# Mutating a nanobody against RecX

The target is the bacterial regulatory protein RecX: MWRKRNVSDKTSERFVKDAERSRERTMNRAIKLLAAKPRSVAELRERLLEKLWTNEEIVDAVVEKLKEYKYLDDEQFARDTAISKLRQKPQGKRRLQLAMSQKKLDRETVENAIASAYEKHPESELIDTAIEKRIRIKGKPETREEEKKFFDHLMRLGFGYGLIKEKLDEIKRQSI

The starting nanobody, numbered sequentially along its chain: EVQLVESGGGLVQAGGSLRLSCVASGITLRNRILAWYRQPPGNERDWVATIDNTEKYYADSVKGRFTVSRDNAKNTLYLQMNSLEPEDTATYYCWDLASRIWGQGTLVTVSS

Structure prediction before any mutation:
Amino acid sequence: MWRKRNVSDKTSERFVKDAERSRERTMNRAIKLLAAKPRSVAELRERLLEKLWTNEEIVDAVVEKLKEYKYLDDEQFARDTAISKLRQKPQGKRRLQLAMSQKKLDRETVENAIASAYEKHPESELIDTAIEKRIRIKGKPETREEEKKFFDHLMRLGFGYGLIKEKLDEIKRQSI
Amino acid sequence: EVQLVESGGGLVQAGGSLRLSCVASGITLRNRILAWYRQPPGNERDWVATIDNTEKYYADSVKGRFTVSRDNAKNTLYLQMNSLEPEDTATYYCWDLASRIWGQGTLVTVSS
Repeated sequence: MWRKRNVSDKTSERFVKDAERSRERTMNRAIKLLAAKPRSVAELRERLLEKLWTNEEIVDAVVEKLKEYKYLDDEQFARDTAISKLRQKPQGKRRLQLAMSQKKLDRETVENAIASAYEKHPESELIDTAIEKRIRIKGKPETREEEKKFFDHLMRLGFGYGLIKEKLDEIKRQSI
Repeated sequence: EVQLVESGGGLVQAGGSLRLSCVASGITLRNRILAWYRQPPGNERDWVATIDNTEKYYADSVKGRFTVSRDNAKNTLYLQMNSLEPEDTATYYCWDLASRIWGQGTLVTVSS
């Protein structure tokens, strides 16, 4: 039985027949991708390497030039991504950490971006938004079963136990 | 407010030359990646040329005929177009990557 050759990443070994043409096409594609939306260094690099008419050497040169101009900035990308996720969906720190951990970004960069995002959008204010939506849909929790479901919902959104308990106690104290 | 204003378009016979200008206001063109694009009638916008501080990049269809350049003192991007062909007929746009601003365009018509 023939052993199938393990084809590792061929992009680093790929010969490019016309390096100047490839460099020009790679730069143009990079610019087009960045014009469409902000991207991390890793995402842009991956997208550029999808094309057979370029290679790692050419892509890395283009990426380094874009970093010199500050058109690629993983710290800024992470901060903007974290803020955007909070604006789309109010959520607690735990859930945001999970969502950001799936990006190809350095761990410290992600942690700093999350901290910065909650400085701008405090978790105590975001939980209020989530609570208002829950009450609009389900009504105020009045029974122990409804309180448990309310608590579990906010836990699933990633809010901390202590913060949720504080808010539930406030709701119970504001009896009408 | 950022503006890019193209000029220098017009009607020219095949084999002729034109020089397009793009004057920027509200930004400084120094240390930017800038591009020319063109949109032929009824078609999608195509890349023409890109310039950064050290290098120039050209589409295959214009290489050897077109030259992109920049005058930072005049805050102006240029496109020198030589040996024009009817296929070069298009509205030409300048574009700035950092601000994602397009100019209004200047029409170039190349007649045979």

All structures and binding effects here are model predictions, and none should be taken as a laboratory measurement.

## Trial 1: Tyr58Arg

Tyr58, in the binder's CDR2, made a backbone hydrogen bond to RecX Glu24. Replacing it with arginine was expected to enhance affinity, and this design became the incumbent. Arg58 kept the bond and added a salt bridge to the same glutamate, a charge pairing that probably explains the gain.

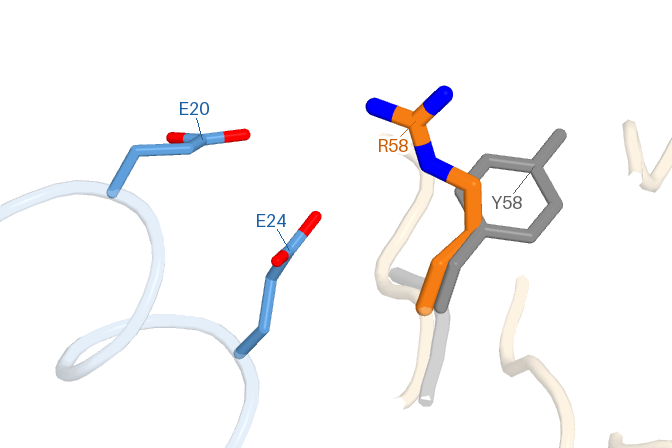
Tyr58Arg near RecX Glu20 and Glu24, with the old side chain gray, the new one orange and target residues blue. In every panel, a dashed line is a polar contact in that particular model; the text goes by what most predictions agree on, which may be fewer bonds.

## Trial 2: Asp52Met and Glu55Pro

In CDR2, Asp52 lay against RecX Tyr69 and formed a salt bridge with Lys65, while Glu55 paired with the target's Arg23 and Lys65. Mutating both was expected to reduce affinity sharply, so the incumbent stayed. No reliable binding arrangement emerged. Lost charge pairs or a loop constrained by proline could be responsible.

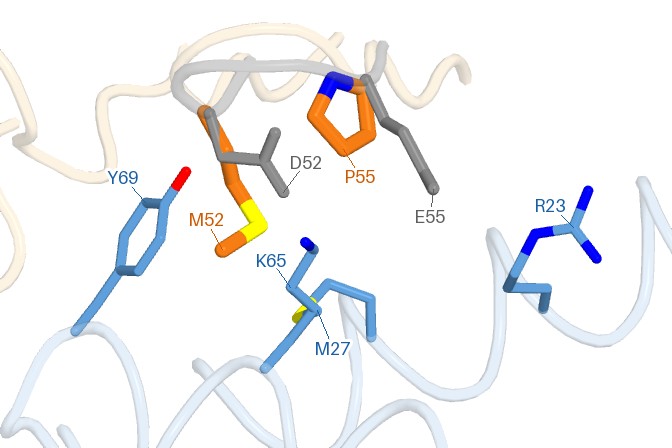
Asp52Met and Glu55Pro near RecX Arg23, Met27, Lys65 and Tyr69.

## Trial 3: Ile33His and Asp52Tyr

Ile33, in CDR1, touched RecX Tyr69 and Tyr71 and made a backbone hydrogen bond to the latter. It was mutated along with Asp52, the partner of the target's Lys65. Affinity was expected to fall steeply, and the pair was discarded. The model could not place the nanobody with confidence, perhaps because the new rings crowded the interface.

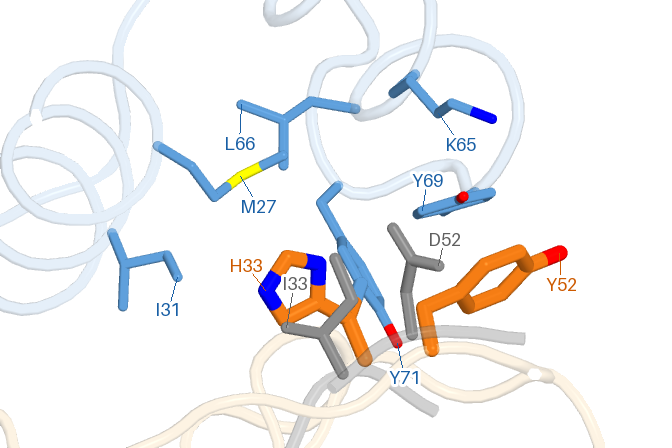
Ile33His and Asp52Tyr near RecX Ile31, Lys65, Tyr69 and Tyr71.

## Trial 4: Tyr57Asp and Leu97Gly

CDR2's Tyr57 rested on RecX Arg23, Glu24 and Met27, and CDR3's Leu97 on the target's Ile31 and Tyr71. These mutations were expected to reduce affinity greatly and were dropped. The complex was too uncertain to interpret, though both removed packing surface, and aspartate may have been repelled by RecX Glu24.

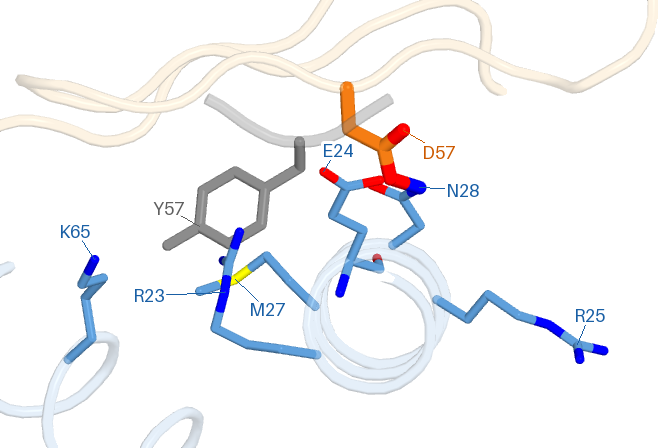
Tyr57Asp near RecX Arg23, Glu24 and Met27.

## Trial 5: Asn53Phe and Ala98Lys

Asn53, in CDR2, hydrogen-bonded to RecX Tyr69, while Ala98, in CDR3, touched the target's Tyr71. Together the mutations were expected to enhance affinity, and both joined the incumbent.

The nanobody shifted on the target. Phe53 settled against RecX Lys65, Tyr69 and Tyr71, while Lys98 hydrogen-bonded to the backbone of the target's Tyr69 and lay along Lys70 and Tyr71. Fuller coverage of these tyrosines plausibly helped, although the credit cannot be divided.

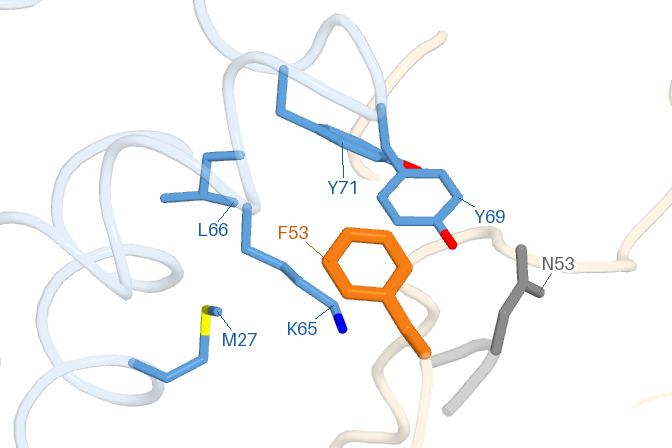
Asn53Phe near RecX Met27, Lys65, Leu66, Tyr69 and Tyr71.

## Trial 6: Tyr57Leu and Trp95Val

The binder's Tyr57 now leaned on RecX Glu24 and Asn28, and Trp95, in CDR3, touched the target's Ala35. A large drop in affinity was expected from this pair, leaving the incumbent in place. Leu57 kept tyrosine's partners and added RecX Met27, but Val95 had no stable contact. Valine may be too short to span that gap.

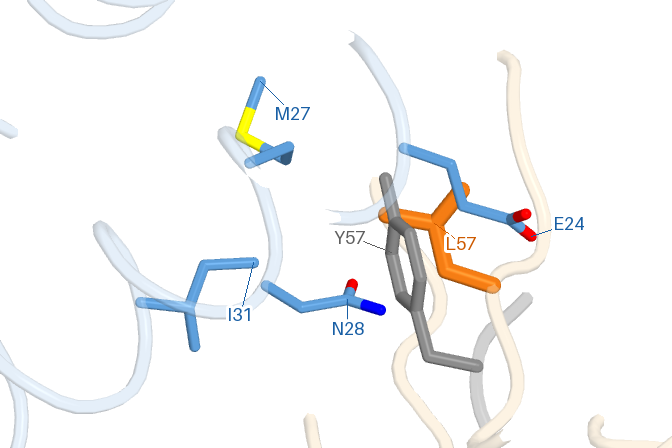
Tyr57Leu near RecX Glu24, Met27, Asn28 and Ile31.

## Trial 7: Thr54Glu and Glu55Phe

In CDR2, Thr54 had no lasting target contact. Its neighbor Glu55 paired with RecX Arg23 but sat close to the target's acidic Glu20 and Glu24. The double mutation was expected to enhance affinity and became the incumbent.

Glu54 took over the salt bridge, though still near RecX Glu20, and Phe55 packed against the target's Arg23 and Glu24. Moving the charge along the loop probably eased repulsion while making room for a ring.

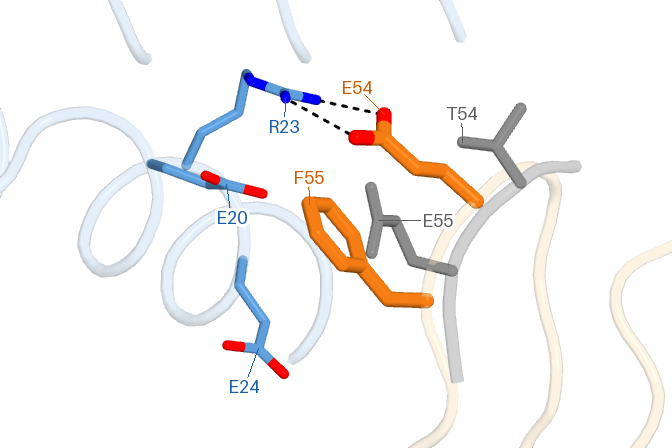
Thr54Glu and Glu55Phe near RecX Glu20, Arg23 and Glu24.

## Trial 8: Thr50Val and Asp52Gly

At this stage, CDR2's Thr50 and Asp52 both touched RecX Ile31. The mutations were expected to reduce affinity severely and were not kept. Val50 preserved its contact, but Gly52 had none, and the binder's Phe53 lost RecX Lys65 and Leu66. A more flexible loop may have held that ring less well.

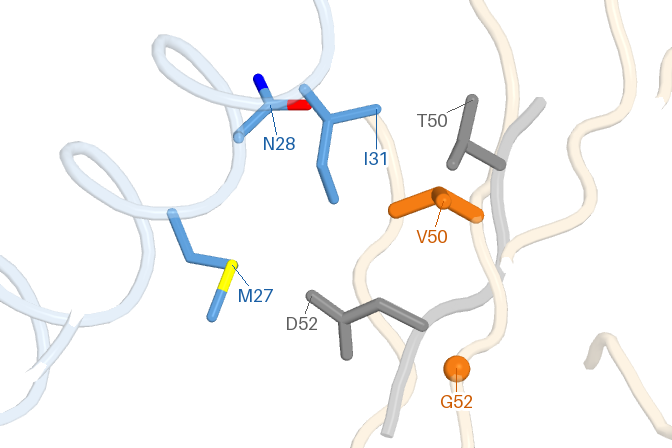
Thr50Val and Asp52Gly near RecX Met27, Asn28 and Ile31.

## Trial 9: Ile33Met and Arg100Met

The binder's Ile33 sat against RecX Ile31 and Tyr71. Arg100, in CDR3, hydrogen-bonded to the backbone of the target's Leu34 and Ala35 and lay against Lys37 and Pro38. With methionine at both positions, much lower affinity was expected, and the incumbent stood.

Met33 kept its contacts and also reached RecX Met27 and Leu66, whereas Met100 only grazed the target's Ala35. Losing arginine's hydrogen bonds at the helix end is a plausible cause, though a poorer fit at position 33 remains possible.

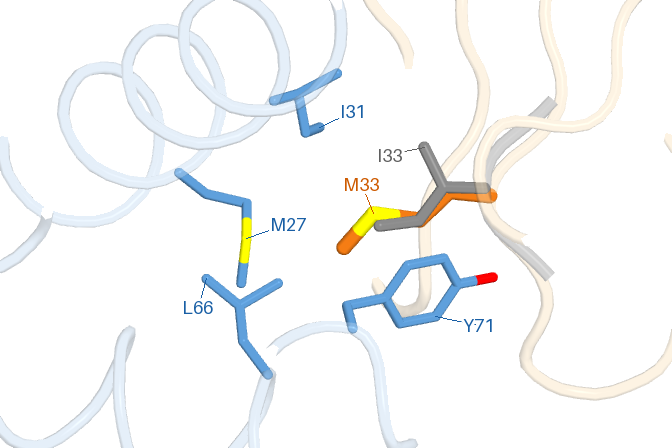
Ile33Met near RecX Met27, Ile31, Leu66 and Tyr71.

## Trial 10: Ile33Lys

Here the binder's Ile33, nestled against RecX Ile31 and Tyr71, was mutated alone. Lysine was expected to reduce affinity drastically and was rejected. No dependable complex was predicted, probably because burying a charge among these largely nonpolar side chains is costly.

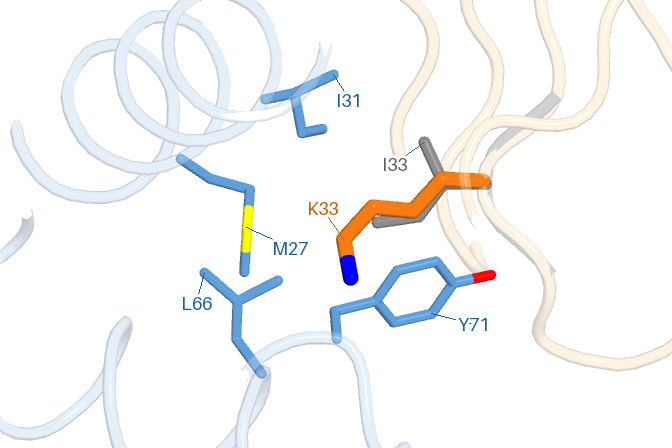
Ile33Lys, overlaid on the incumbent's pose, near RecX Met27, Ile31, Leu66 and Tyr71.

## Trial 11: Phe53Trp and Lys98Asp

The binder's Phe53 contacted RecX Met27, Lys65, Leu66, Tyr69 and Tyr71, while Lys98 held the backbone of the target's Tyr69 and touched Lys70 and Tyr71. These mutations were expected to leave affinity about unchanged, so the incumbent remained.

Trp53 kept most of phenylalanine's partners, and Asp98 retained only RecX Tyr71. Either ring seems to suit the site, and lysine's hydrogen bond may be dispensable, unless opposing effects cancelled.

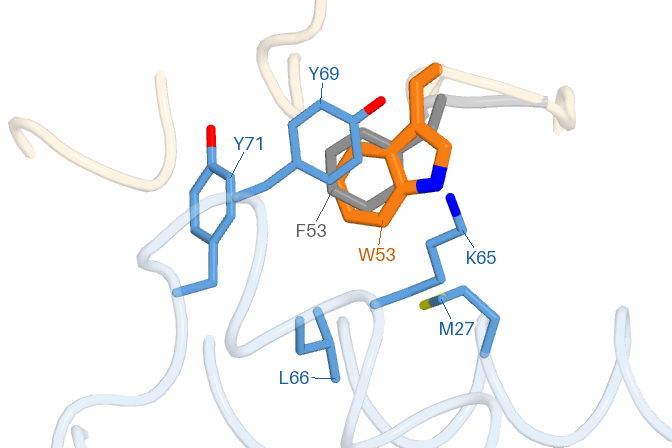
Phe53Trp near RecX Met27, Lys65, Leu66, Tyr69 and Tyr71.

## Trial 12: Phe53Asn and Lys98Ala

This trial restored the binder's starting residues at the same positions, around RecX Tyr69 and Tyr71. The reversal was expected to reduce affinity greatly and was set aside. Asn53 scarcely reached the target's Tyr69, and Ala98 touched only Tyr71. Read alongside trial 11, this suggests that the ring at position 53 mattered more than the lysine, although neither was tested alone.

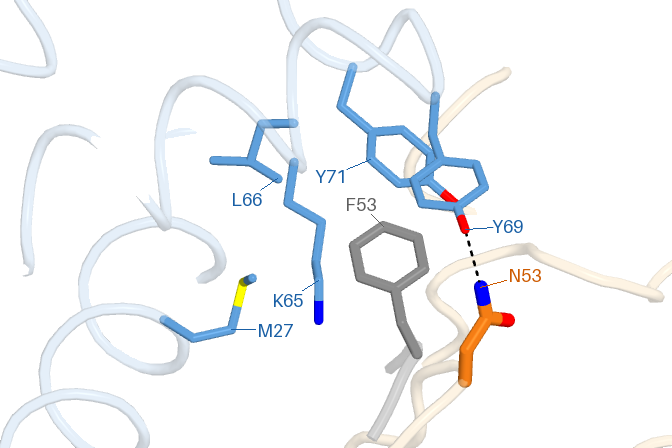
Phe53Asn near RecX Met27, Lys65, Leu66, Tyr69 and Tyr71.

## Trial 13: Asp52Glu and Arg100Thr

The binder's Asp52 touched RecX Ile31, and Arg100 bonded to the backbone of the target's Leu34 and Ala35. Affinity was expected to decline with this pair, which was not carried forward. Glu52 gained a salt bridge to RecX Arg23 and contact with Met27, but Thr100 lost hold of the target. The new bridge apparently could not make up for arginine's lost bonds.

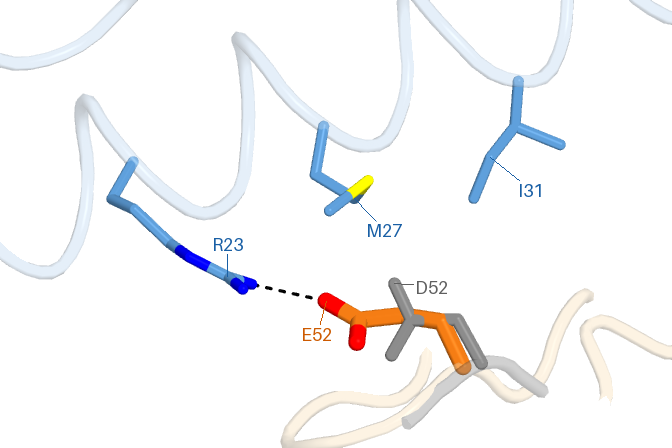
Asp52Glu near RecX Arg23, Met27 and Ile31.

## Trial 14: Phe55Glu and Arg100Asp

The binder's Phe55 covered RecX Arg23 and Glu24, while Arg100 reached the helix end at the target's Leu34 and Ala35. Making both acidic was expected to reduce affinity, and the incumbent held. Glu55 paired with RecX Arg23 but again sat near Glu24, and Asp100 made no consistent contact. Repulsion and lost hydrogen bonds may both have contributed.

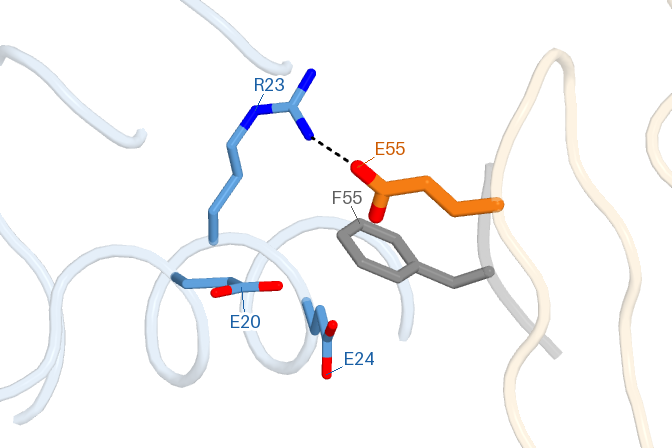
Phe55Glu near RecX Glu20, Arg23 and Glu24.

## Trial 15: Ile33Pro and Asp52Asn

The binder's Ile33 and Asp52 both touched RecX Ile31, and Ile33 also made its backbone bond to the target's Tyr71. A steep loss of affinity was expected, and neither mutation was kept. The nanobody's placement was uncertain. Proline, which is rigid and lacks a backbone NH, may have disrupted that bond, though asparagine's role is unknown.

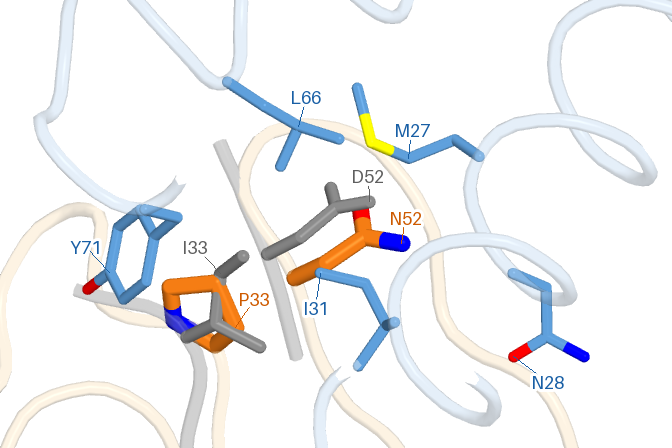
Ile33Pro and Asp52Asn near RecX Met27, Ile31 and Tyr71.

## Trial 16: Tyr57Gln and Trp95Arg

The binder's Tyr57 lay across RecX Glu24, Asn28 and Ile31, and Trp95 touched the target's Ala35. Little change in affinity was expected, so the incumbent was retained. Gln57 hydrogen-bonded to RecX Glu24 and touched Asn28, while Arg95 bonded to the backbone of the target's Ala35. Polar bonds seem to have substituted for aromatic packing.

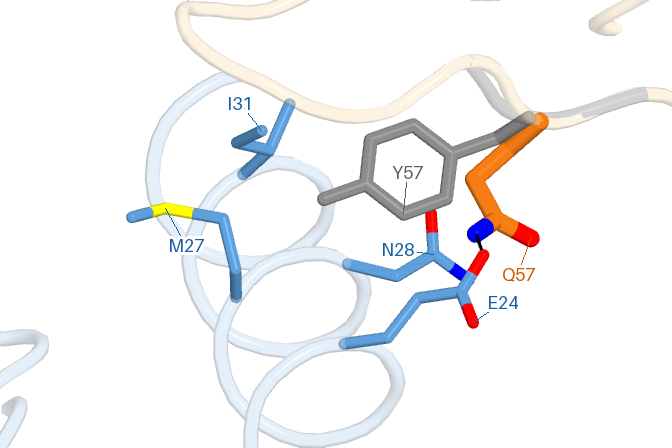
Tyr57Gln near RecX Glu24, Met27, Asn28 and Ile31.

## The resulting design

The best design came from trial 7 and carried Asn53Phe, Thr54Glu, Glu55Phe, Tyr58Arg and Ala98Lys. It was expected to have much higher affinity than the starting nanobody, and its interface was predicted with confidence, although Arg58's early salt bridge no longer featured in it.

Its sequence: EVQLVESGGGLVQAGGSLRLSCVASGITLRNRILAWYRQPPGNERDWVATIDFEFKYRADSVKGRFTVSRDNAKNTLYLQMNSLEPEDTATYYCWDLKSRIWGQGTLVTVSS

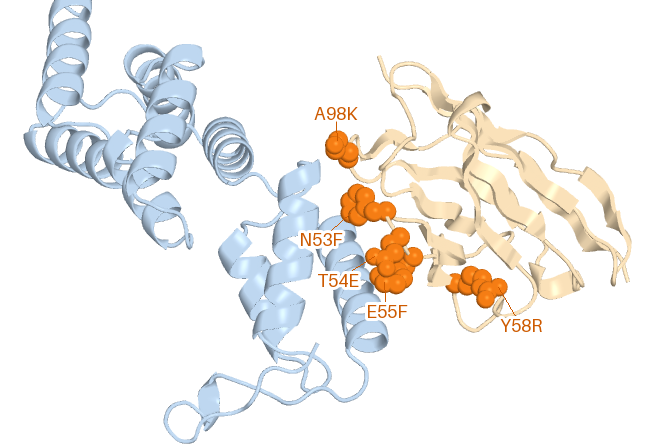
The final complex, with RecX pale blue, the nanobody pale orange and side chains that differ from the start as orange spheres.

## What RecX wants from a binder

The predictions favor covering the largely nonpolar patch formed by RecX Met27, Ile31, Leu66, Tyr69 and Tyr71, using isoleucine at binder position 33 and an aromatic ring at 53. Near the target's Arg23 and Glu24, they favor glutamate at binder position 54 beside phenylalanine at 55.

At the helix end around RecX Leu34 and Ala35, they favor arginine at binder position 100 and a side chain with reach, such as tryptophan or arginine, at 95. Binder positions 57 and 98 appear more tolerant.

The predictions argue against a charge at binder position 33, an acid close to RecX Glu24, and shorter side chains at binder positions 95, 97 and 100. Binder Asp52 also seems worth keeping, since every variant that replaced it fared worse. Most of these preferences, however, are inferred from paired mutations.